The target is an HTH gntR-type domain-containing protein from Actinomycetes.

Target sequence: MVEWTGRFAYKQVADDLRRRIAAGEFAETGQLPSLAQLQEKYGATVTVARAAINQLKADGLAVSHQGKGAFLTPNAGRAAQLADPAAAVTELREEVEKLRSEVGDLRRRVAVLEGD

Starting nanobody, numbered sequentially along the chain: DVQLVESGGGLVQPGGSLRLSCAASGRTSSIKITGWFRQAPGKAREFVVAINRNGFTFDAVSLEGRFTISRDNAKNTVYLQINSLRPEDTAVYYCASRRPSEGYSAYDEGRWDYWGQGTLVTVSS

Predicted structure:
């Protein structure tokens, strides 16, 4: 059950789906859940589920195929990851840790050369 | 059971290219997705890229699109093409695969059922 925060419910469902796309949760199928599955998972009406899917389509993350549902576009995972603040923070943290390690190594090498 | 065997690792200069292979054998019909992880010296193992049975791919954004995954269904083999190699790409590269599962994160290595032994890629000047 999704905790509603006074925003439009479809935007909250779309945001959660975008986060799941960024994490690769749909990589096995390349396909978003059906409207029925969205209704069940989120406790949402079909109207809310459809609006959420339409939002993802407008964002370029998915396309519909007649009678077969909504499929992720080839670059959906990368696009969702770049837009996800949590993923961006994680990547920056990893880069900072890498740079700190390199600085630490360089400092040790300089200290040896200076005899300190 | 499924067995995965990586090959194609080796020593390469910066800016070069390398193609890794992952040959699958055994009960491969149960596999929905195959991917690559890597582990640099002193680092945690990290997700690189994956491909499903239908050719849909998902890659880690930090790799800037330099890694391309493809598959040859006739050979039950998945390939990883690595271009514009950098010293930071030095790592042991692992092939992994996963049976049908609920939508777990691709980054969660604990949700990958089968692993190869790894193949070493060394990028040196």
């Amino acid at each position: 059950m999704v905790e509603w925060t006074g925003r439009f419910a479809y935007k909250q469902v779309a945001d959660d789906l975008r986060r799941r796309i960024a994490a690769g949760e749909f990589a096995e199928t390349g396909q978003l859940p059906s409207l029925a599955q969205l209704q069940e998972k989120y406790g949402a009406t079909v109207t809310v589920a459809r609006a959420a899917i339409n939002q993802l389509k407008a964002d370029g993350l998915a396309v519909s195929h007649q009678g077969k549902g909504a499929f992720l576009t080839p670059n959906a995972g990368r696009a969702a990851q770049l837009a996800d603040p949590a993923a961006a923070v994680t990547e920056l943290r990893e880069e900072v840790e890498k740079l700190r390690s390199e600085v630490g190594d360089l400092r040790r090498r300089v200290a040896v050369l200076e005899g300190d | 059971d499924v067995q995965l065997v990586e090959s194609g690792g080796g020593l390469v200069q910066p800016g070069g290219s390398l193609r890794l292979s992952c040959a699958a054998s055994g009960r491969t019909s149960s596999i929905k997705i195959t991917g690559w992880f890597r582990q640099a010296p002193g680092k945690a193992r990290e997700f690189v890229v994956a491909i499903n049975r239908n050719g849909f791919t998902f890659d880690a954004v930090s790799l800037e699109g330099r890694f391309t995954i493809s598959r040859d269904n006739a050979k039950n083999t998945v390939y990883l093409q690595i271009n514009s190699l950098r010293p930071e790409d030095t790592a042991v590269y692992y092939c992994a695969s996963r049976r049908p599962s609920e939508g777990y994160s691709a980054y969660d290595e604990g949700r990958w059922d089968y692993w190869g032994q790894g193949t070493l890629v060394t990028v040196s000047s």

All structures and outcomes described here are computed predictions, and none has been tested by experiment.

## Step 1: Tyr104 to Lys, Tyr107 to Phe

With Tyr104 to Lys and Tyr107 to Phe, both in the binder's CDR3, the predicted interface is far better than that of the starting design. Position 104 only grazes target Gly24 and Glu25, before and after. Phe107 keeps the tyrosine's packing against target Ala23 but, lacking the hydroxyl, loses the hydrogen bond to target Gln81. Elsewhere, binder Phe58 gains packing against target Ala27, and binder Asp59 against target Arg78.

A nonpolar ring may suit the alanine's methyl group, but the gain cannot be assigned to either substitution alone. Both are carried forward, and this design becomes the template, the best so far, on which further substitutions are made.

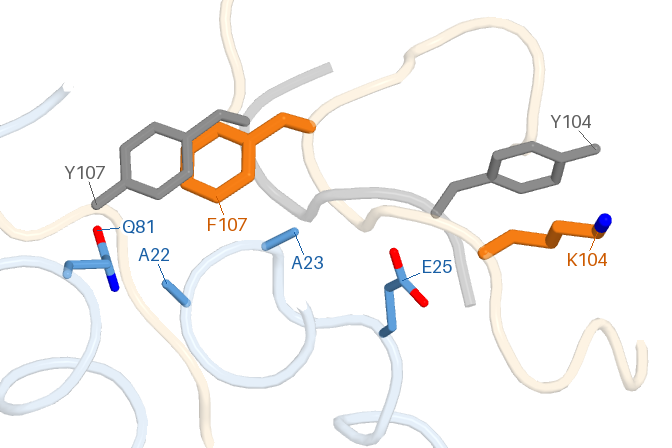
Tyr107 to Phe and Tyr104 to Lys near target Ala22, Ala23, Glu25 and Gln81, with old side chains in gray, new ones in orange and target residues in blue. In every panel, a dashed line is a polar contact in that particular model; the text goes by what most predictions agree on, which may be fewer bonds.

## Step 2: Asn52 to His, Phe107 to Leu

The variant combining Asn52 to His in CDR2 with Phe107 to Leu is predicted to perform far worse than the template. Binder Asn52 hydrogen-bonds to the backbone of target Ala27 and Glu28, a geometry that a bulkier imidazole may not reproduce, while leucine removes the flat ring from target Ala23. The variant cannot be placed reliably on the target, and either change could be responsible.

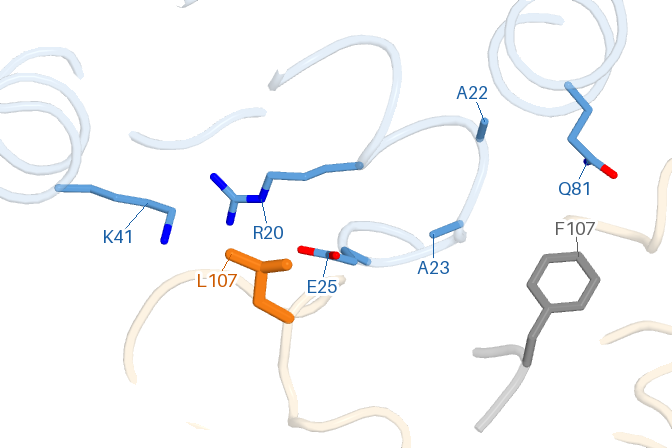
Phe107 to Leu, laid onto the template's pose, near target Ala22, Ala23, Glu25 and Gln81.

## Step 3: Lys32 to Asn

Predicted binding after Lys32 to Asn, in CDR1, is much weaker. Both residues rest against target Glu28, and the asparagine even adds a hydrogen bond to its backbone, so the contacts alone do not explain the loss. One possibility is that the lysine's positive charge beside this acidic residue is worth more than the new bond.

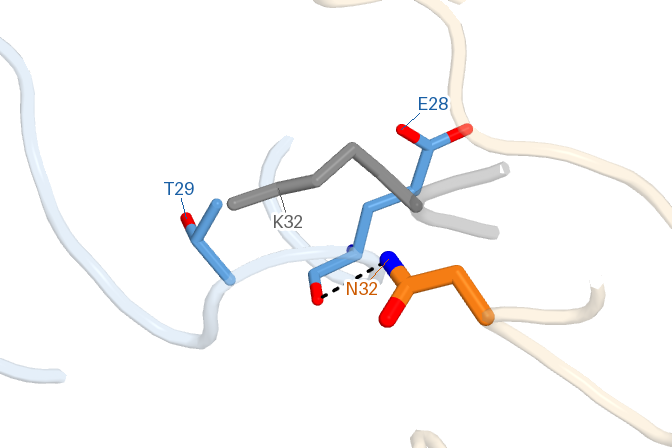
Lys32 to Asn beside target Glu28 and Thr29.

## Step 4: Ala106 to Pro

For Ala106 to Pro, in CDR3, the modelled interface is far poorer than the template's. Binder Ala106 lies against target Gly24 and forms a backbone-to-backbone hydrogen bond with target Ala23. Proline has no amide hydrogen and restricts the backbone, so it probably disrupts this pairing, although no dependable structure of the complex emerges to show it.

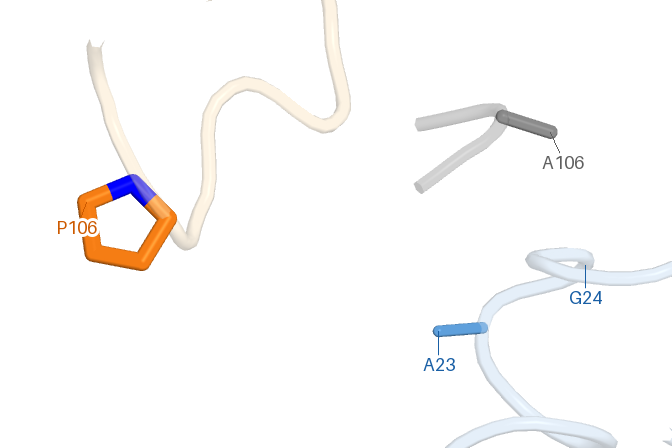
Ala106 to Pro, superimposed on the template's pose, with target Ala23 and Gly24.

## Step 5: Phe107 to Gln

Against the target, the Phe107 to Gln variant is expected to fare far worse than the template. The ring that covers target Ala23 gives way to a flexible polar amide, and the binder's placement becomes uncertain. Because this substitution is made alone, it suggests that nonpolar packing at position 107 matters.

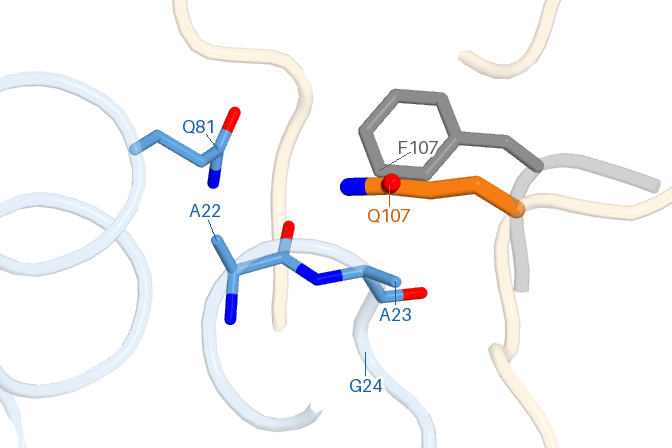
Phe107 to Gln, laid onto the template's pose, near target Ala22, Ala23, Gly24 and Gln81.

## Step 6: Phe56 to Arg, Phe107 to Val

After Phe56 to Arg in CDR2 and Phe107 to Val, computed binding is much weaker. Binder Phe56 sits on target Ala27, Gly30 and Leu72, a largely nonpolar patch that seems ill suited to a charged guanidinium group. Valine also has less reach toward target Ala23 than phenylalanine. The variant has no well-defined binding mode, and this step cannot separate the two effects.

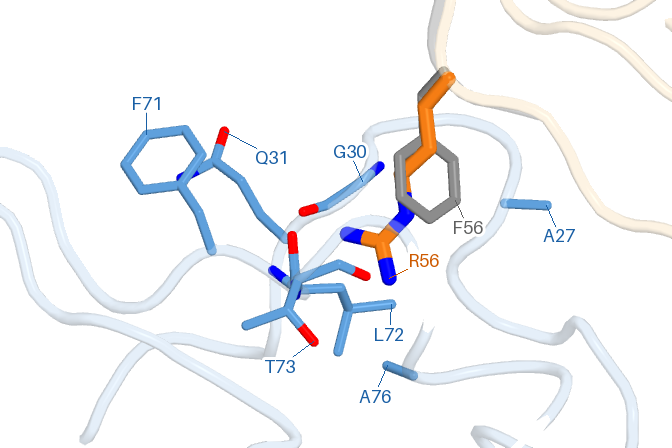
Phe56 to Arg, overlaid on the template's pose, among target residues including Ala27, Gly30 and Leu72.

## Step 7: Ala106 to Val

The interface predicted for Ala106 to Val is better than that of the template. Valine keeps both the backbone hydrogen bond with target Ala23 and the packing against target Gly24, while binder Phe58 loses its contact with Ala23. No new contact accounts for the gain. The branched side chain may cover the glycine more fully or steady the loop, and unlike proline it retains its amide hydrogen. Val106 joins Lys104 and Phe107 in the template.

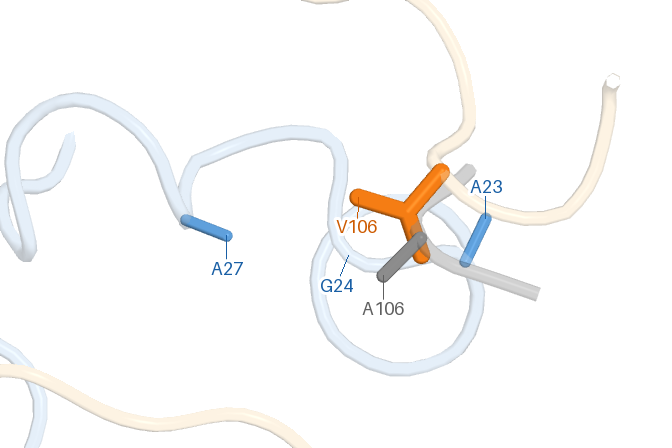
Ala106 to Val beside target Ala23, Gly24 and Ala27.

## Step 8: Phe107 to Val

The variant with Phe107 to Val alone is predicted to perform worse than the new template. Val107 scarcely reaches target Ala23, and its neighbour Val106 loses the backbone hydrogen bond to that residue. New packing of binder Phe58 against target Ala23, and of binder Val106 against target Ala27, does not compensate. The ring may therefore help to hold the adjacent backbone in position.

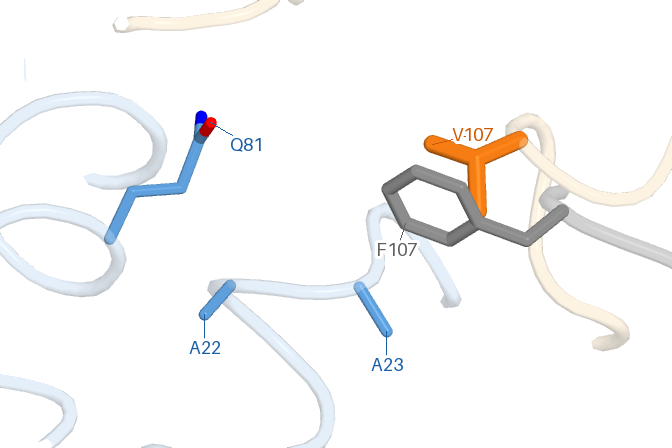
Phe107 to Val near target Ala22, Ala23 and Gln81.

## Step 9: Asn52 to His, Gly103 to Lys

Binding after Asn52 to His together with Gly103 to Lys, in CDR3, is expected to be much weaker. Binder Gly103 only brushes target Glu25, but replacing it may restrict the shape of the loop. Histidine again replaces the amide that bonds to the backbone of target Ala27 and Glu28. As in step 2, no reliable complex is obtained, which casts suspicion on His52 without isolating it.

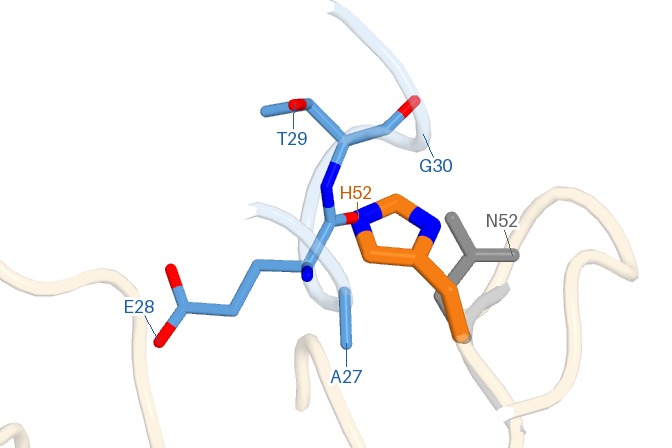
Asn52 to His, laid onto the template's pose, beside target Ala27, Glu28, Thr29 and Gly30.

## Step 10: Ser101 to Arg, Ser105 to Gln

With Ser101 to Arg and Ser105 to Gln, both in CDR3, the computed interface falls far below the template's. Binder Ser101 hydrogen-bonds to target Glu28 through its backbone and side chain, and binder Ser105 bonds to the backbone of target Ala23. Although arginine would complement the glutamate's charge, long side chains may not fit where short hydroxyls do. The variant's own contacts are too uncertain to interpret.

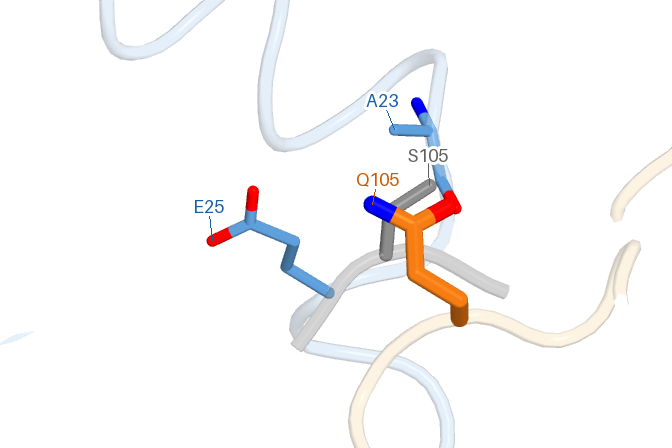
Ser105 to Gln with target Ala23 and Glu25.

## Step 11: Phe107 to Gly

The Phe107 to Gly variant performs far worse than the template in the prediction. Glycine leaves no side chain to meet target Ala23 and makes the loop more flexible, and the binder finds no settled position. The loss exceeds that seen with valine, consistent with a need for nonpolar bulk here.

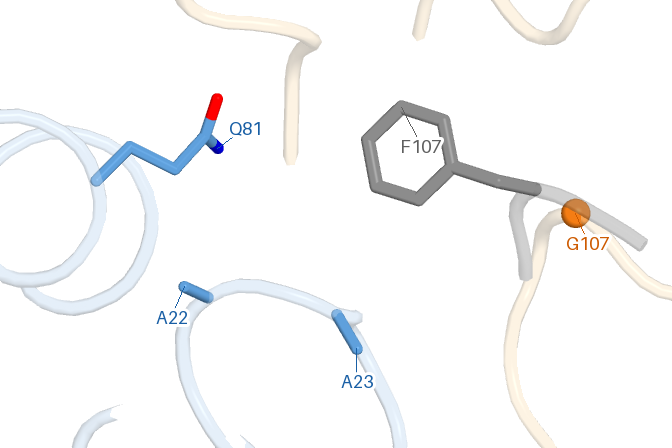
Phe107 to Gly near target Ala22, Ala23 and Gln81.

## Step 12: Ser101 to Ala, Phe107 to Arg

Modelled binding after Ser101 to Ala and Phe107 to Arg is much weaker. Binder Ala101 keeps the backbone hydrogen bond to target Glu28 but lacks the one made by the hydroxyl. Arg107 trades packing against target Ala23 for hydrogen bonds to target Gln81 and the Ala22 backbone, and binder Val106 loses its backbone bond to Ala23. The new polar contacts apparently fail to repay these losses, though each substitution's share is unknown.

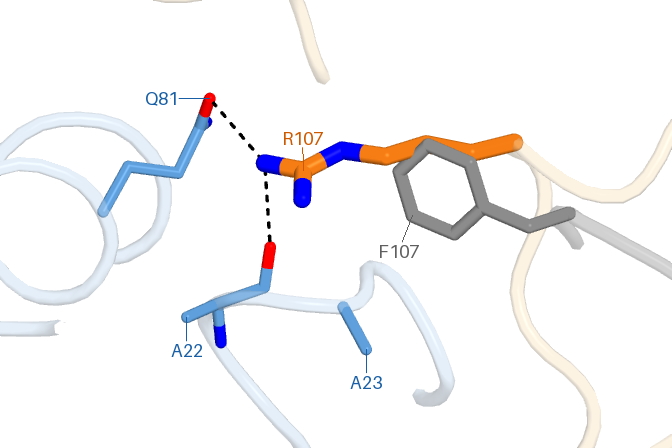
Phe107 to Arg with target Ala22, Ala23 and Gln81.

## Step 13: Asn52 to Pro, Ser105 to Thr

For Asn52 to Pro with Ser105 to Thr, the predicted interface is far worse than the template's. Proline cannot reproduce the asparagine's hydrogen bonds to target Ala27 and Glu28, and it may distort CDR2. Threonine keeps a hydroxyl but adds a methyl group near the backbone of target Ala23. Proline seems the harsher change, but it is not tested alone and the complex is poorly defined.

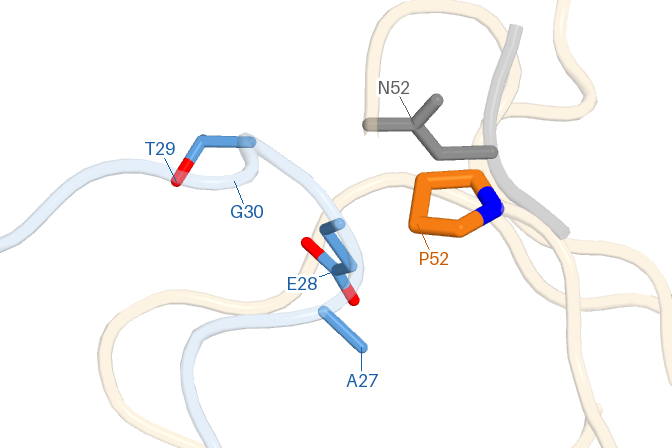
Asn52 to Pro, superimposed on the template's pose, beside target Ala27, Glu28, Thr29 and Gly30.

## Step 14: Ile33 to Tyr

Against the target, the variant with Ile33 to Tyr in CDR1 is predicted to do far worse than the template. Binder Ile33 nestles against target Ala27 and Glu28. With tyrosine no convincing arrangement is found, possibly because the longer, rigid side chain crowds a site that isoleucine already fills.

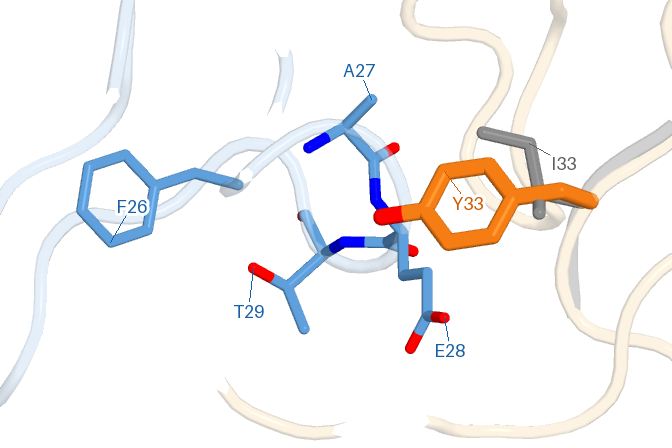
Ile33 to Tyr, overlaid on the template's pose, near target Phe26, Ala27, Glu28 and Thr29.

## Step 15: Arg99 to Leu

Predicted binding after Arg99 to Leu, in CDR3, is about the same. Either residue makes only glancing contact with target Glu28, and binder Ile33 loses its packing against that glutamate without evident cost. The charge at position 99 thus appears to contribute little. With nothing gained, the template keeps Arg99.

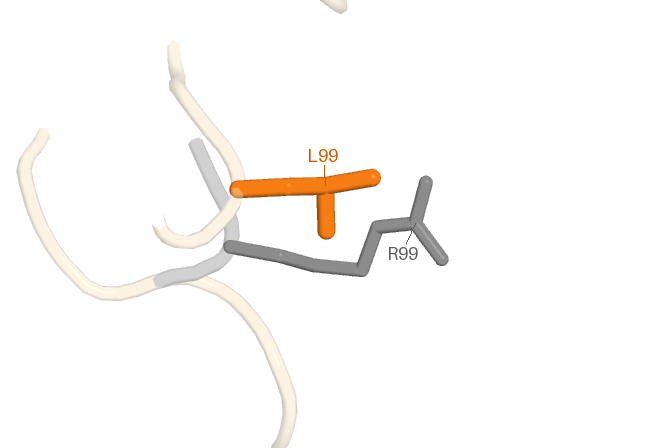
Arg99 to Leu, with no target residue close enough to be drawn.

## Step 16: Phe58 to Trp

The modelled interface for Phe58 to Trp, in CDR2, is far poorer than that of the template. Binder Phe58 bridges two parts of the target, with Ala22 and Gly24 on one side and Gly77 and Gln81 on the other. Tryptophan is also aromatic, yet the variant cannot be positioned with confidence, which suggests that the larger indole does not fit this space.

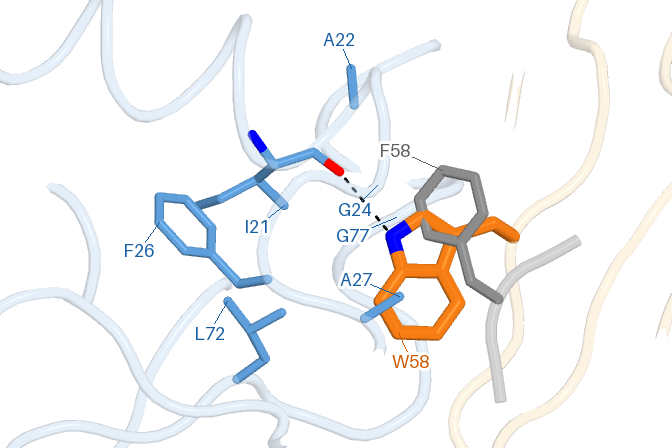
Phe58 to Trp among target residues including Ala22, Gly24, Leu72 and Gly77.

## Step 17: Arg99 to Phe, Phe107 to Asn

The variant pairing Arg99 to Phe with Phe107 to Asn is expected to perform far worse than the template. Position 99 remains at the fringe of target Glu28. Asn107 gives up target Ala23 and makes no lasting contact, while binder Phe58 loses its packing against target Gln81. Earlier single substitutions make position 107 the likelier cause, although an effect of Phe99 is not excluded.

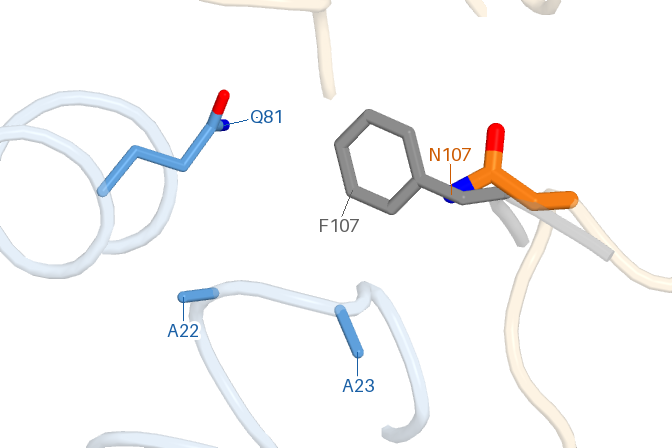
Phe107 to Asn near target Ala22, Ala23 and Gln81.

## Step 18: Arg99 to Thr

Computed binding after Arg99 to Thr is essentially unchanged. Threonine, like arginine and leucine, only skims target Glu28. Similar results with charged, nonpolar and small polar side chains suggest a peripheral position, and the template is retained.

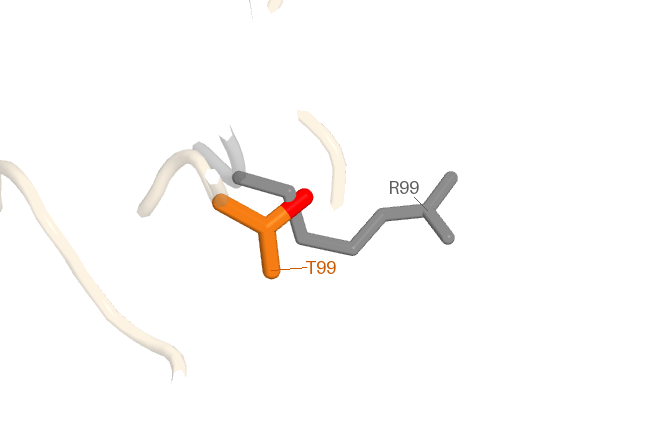
Arg99 to Thr, with no target residue near enough to appear.

## The final design and what the target favors

The best design overall is that of step 7, carrying Tyr104 to Lys, Ala106 to Val and Tyr107 to Phe. It is predicted to be far better than the starting design, and its interface is modelled with moderate confidence.

Final sequence: DVQLVESGGGLVQPGGSLRLSCAASGRTSSIKITGWFRQAPGKAREFVVAINRNGFTFDAVSLEGRFTISRDNAKNTVYLQINSLRPEDTAVYYCASRRPSEGKSVFDEGRWDYWGQGTLVTVSS

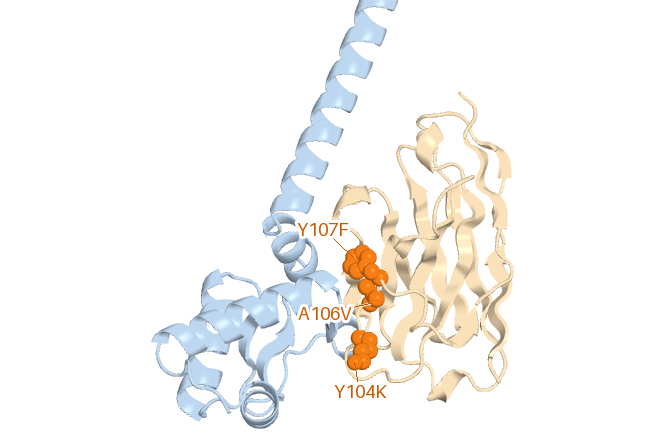
The whole final complex, with the target in pale blue, the binder in pale orange and the side chains that differ from the start as orange spheres.

Around target Ala23 and Gly24, the predictions favor nonpolar packing combined with hydrogen bonds to the backbone. Phenylalanine is preferred at binder position 107, where valine is worse and glutamine or glycine far worse. At position 106, valine improves on alanine, whereas proline is strongly disfavored. Binder Ser105 adds a bond to the target backbone, although it is replaced only alongside other changes.

Around target Ala27 and Glu28, the favored binder offers positive charge through Lys32 and the salt bridge of Arg98, compact nonpolar packing through Ile33, and short hydrogen-bonding side chains at Asn52 and Ser101. The evidence for the last two comes from paired substitutions, as does that for binder Phe56 on the patch around target Leu72. Binder Phe58 reaches the target helix bearing Arg78 and Gln81, where binder Asp59 supplies a salt bridge and framework Val61 adds packing. The roles of Asp59, Val61 and Arg98 rest on modelled contacts alone.

Binder position 99 tolerates leucine or threonine without benefit. Within the interface, the predictions argue against enlarging Ile33 or Phe58, introducing proline, or exchanging aromatic packing for polar side chains, even when these bring new hydrogen bonds.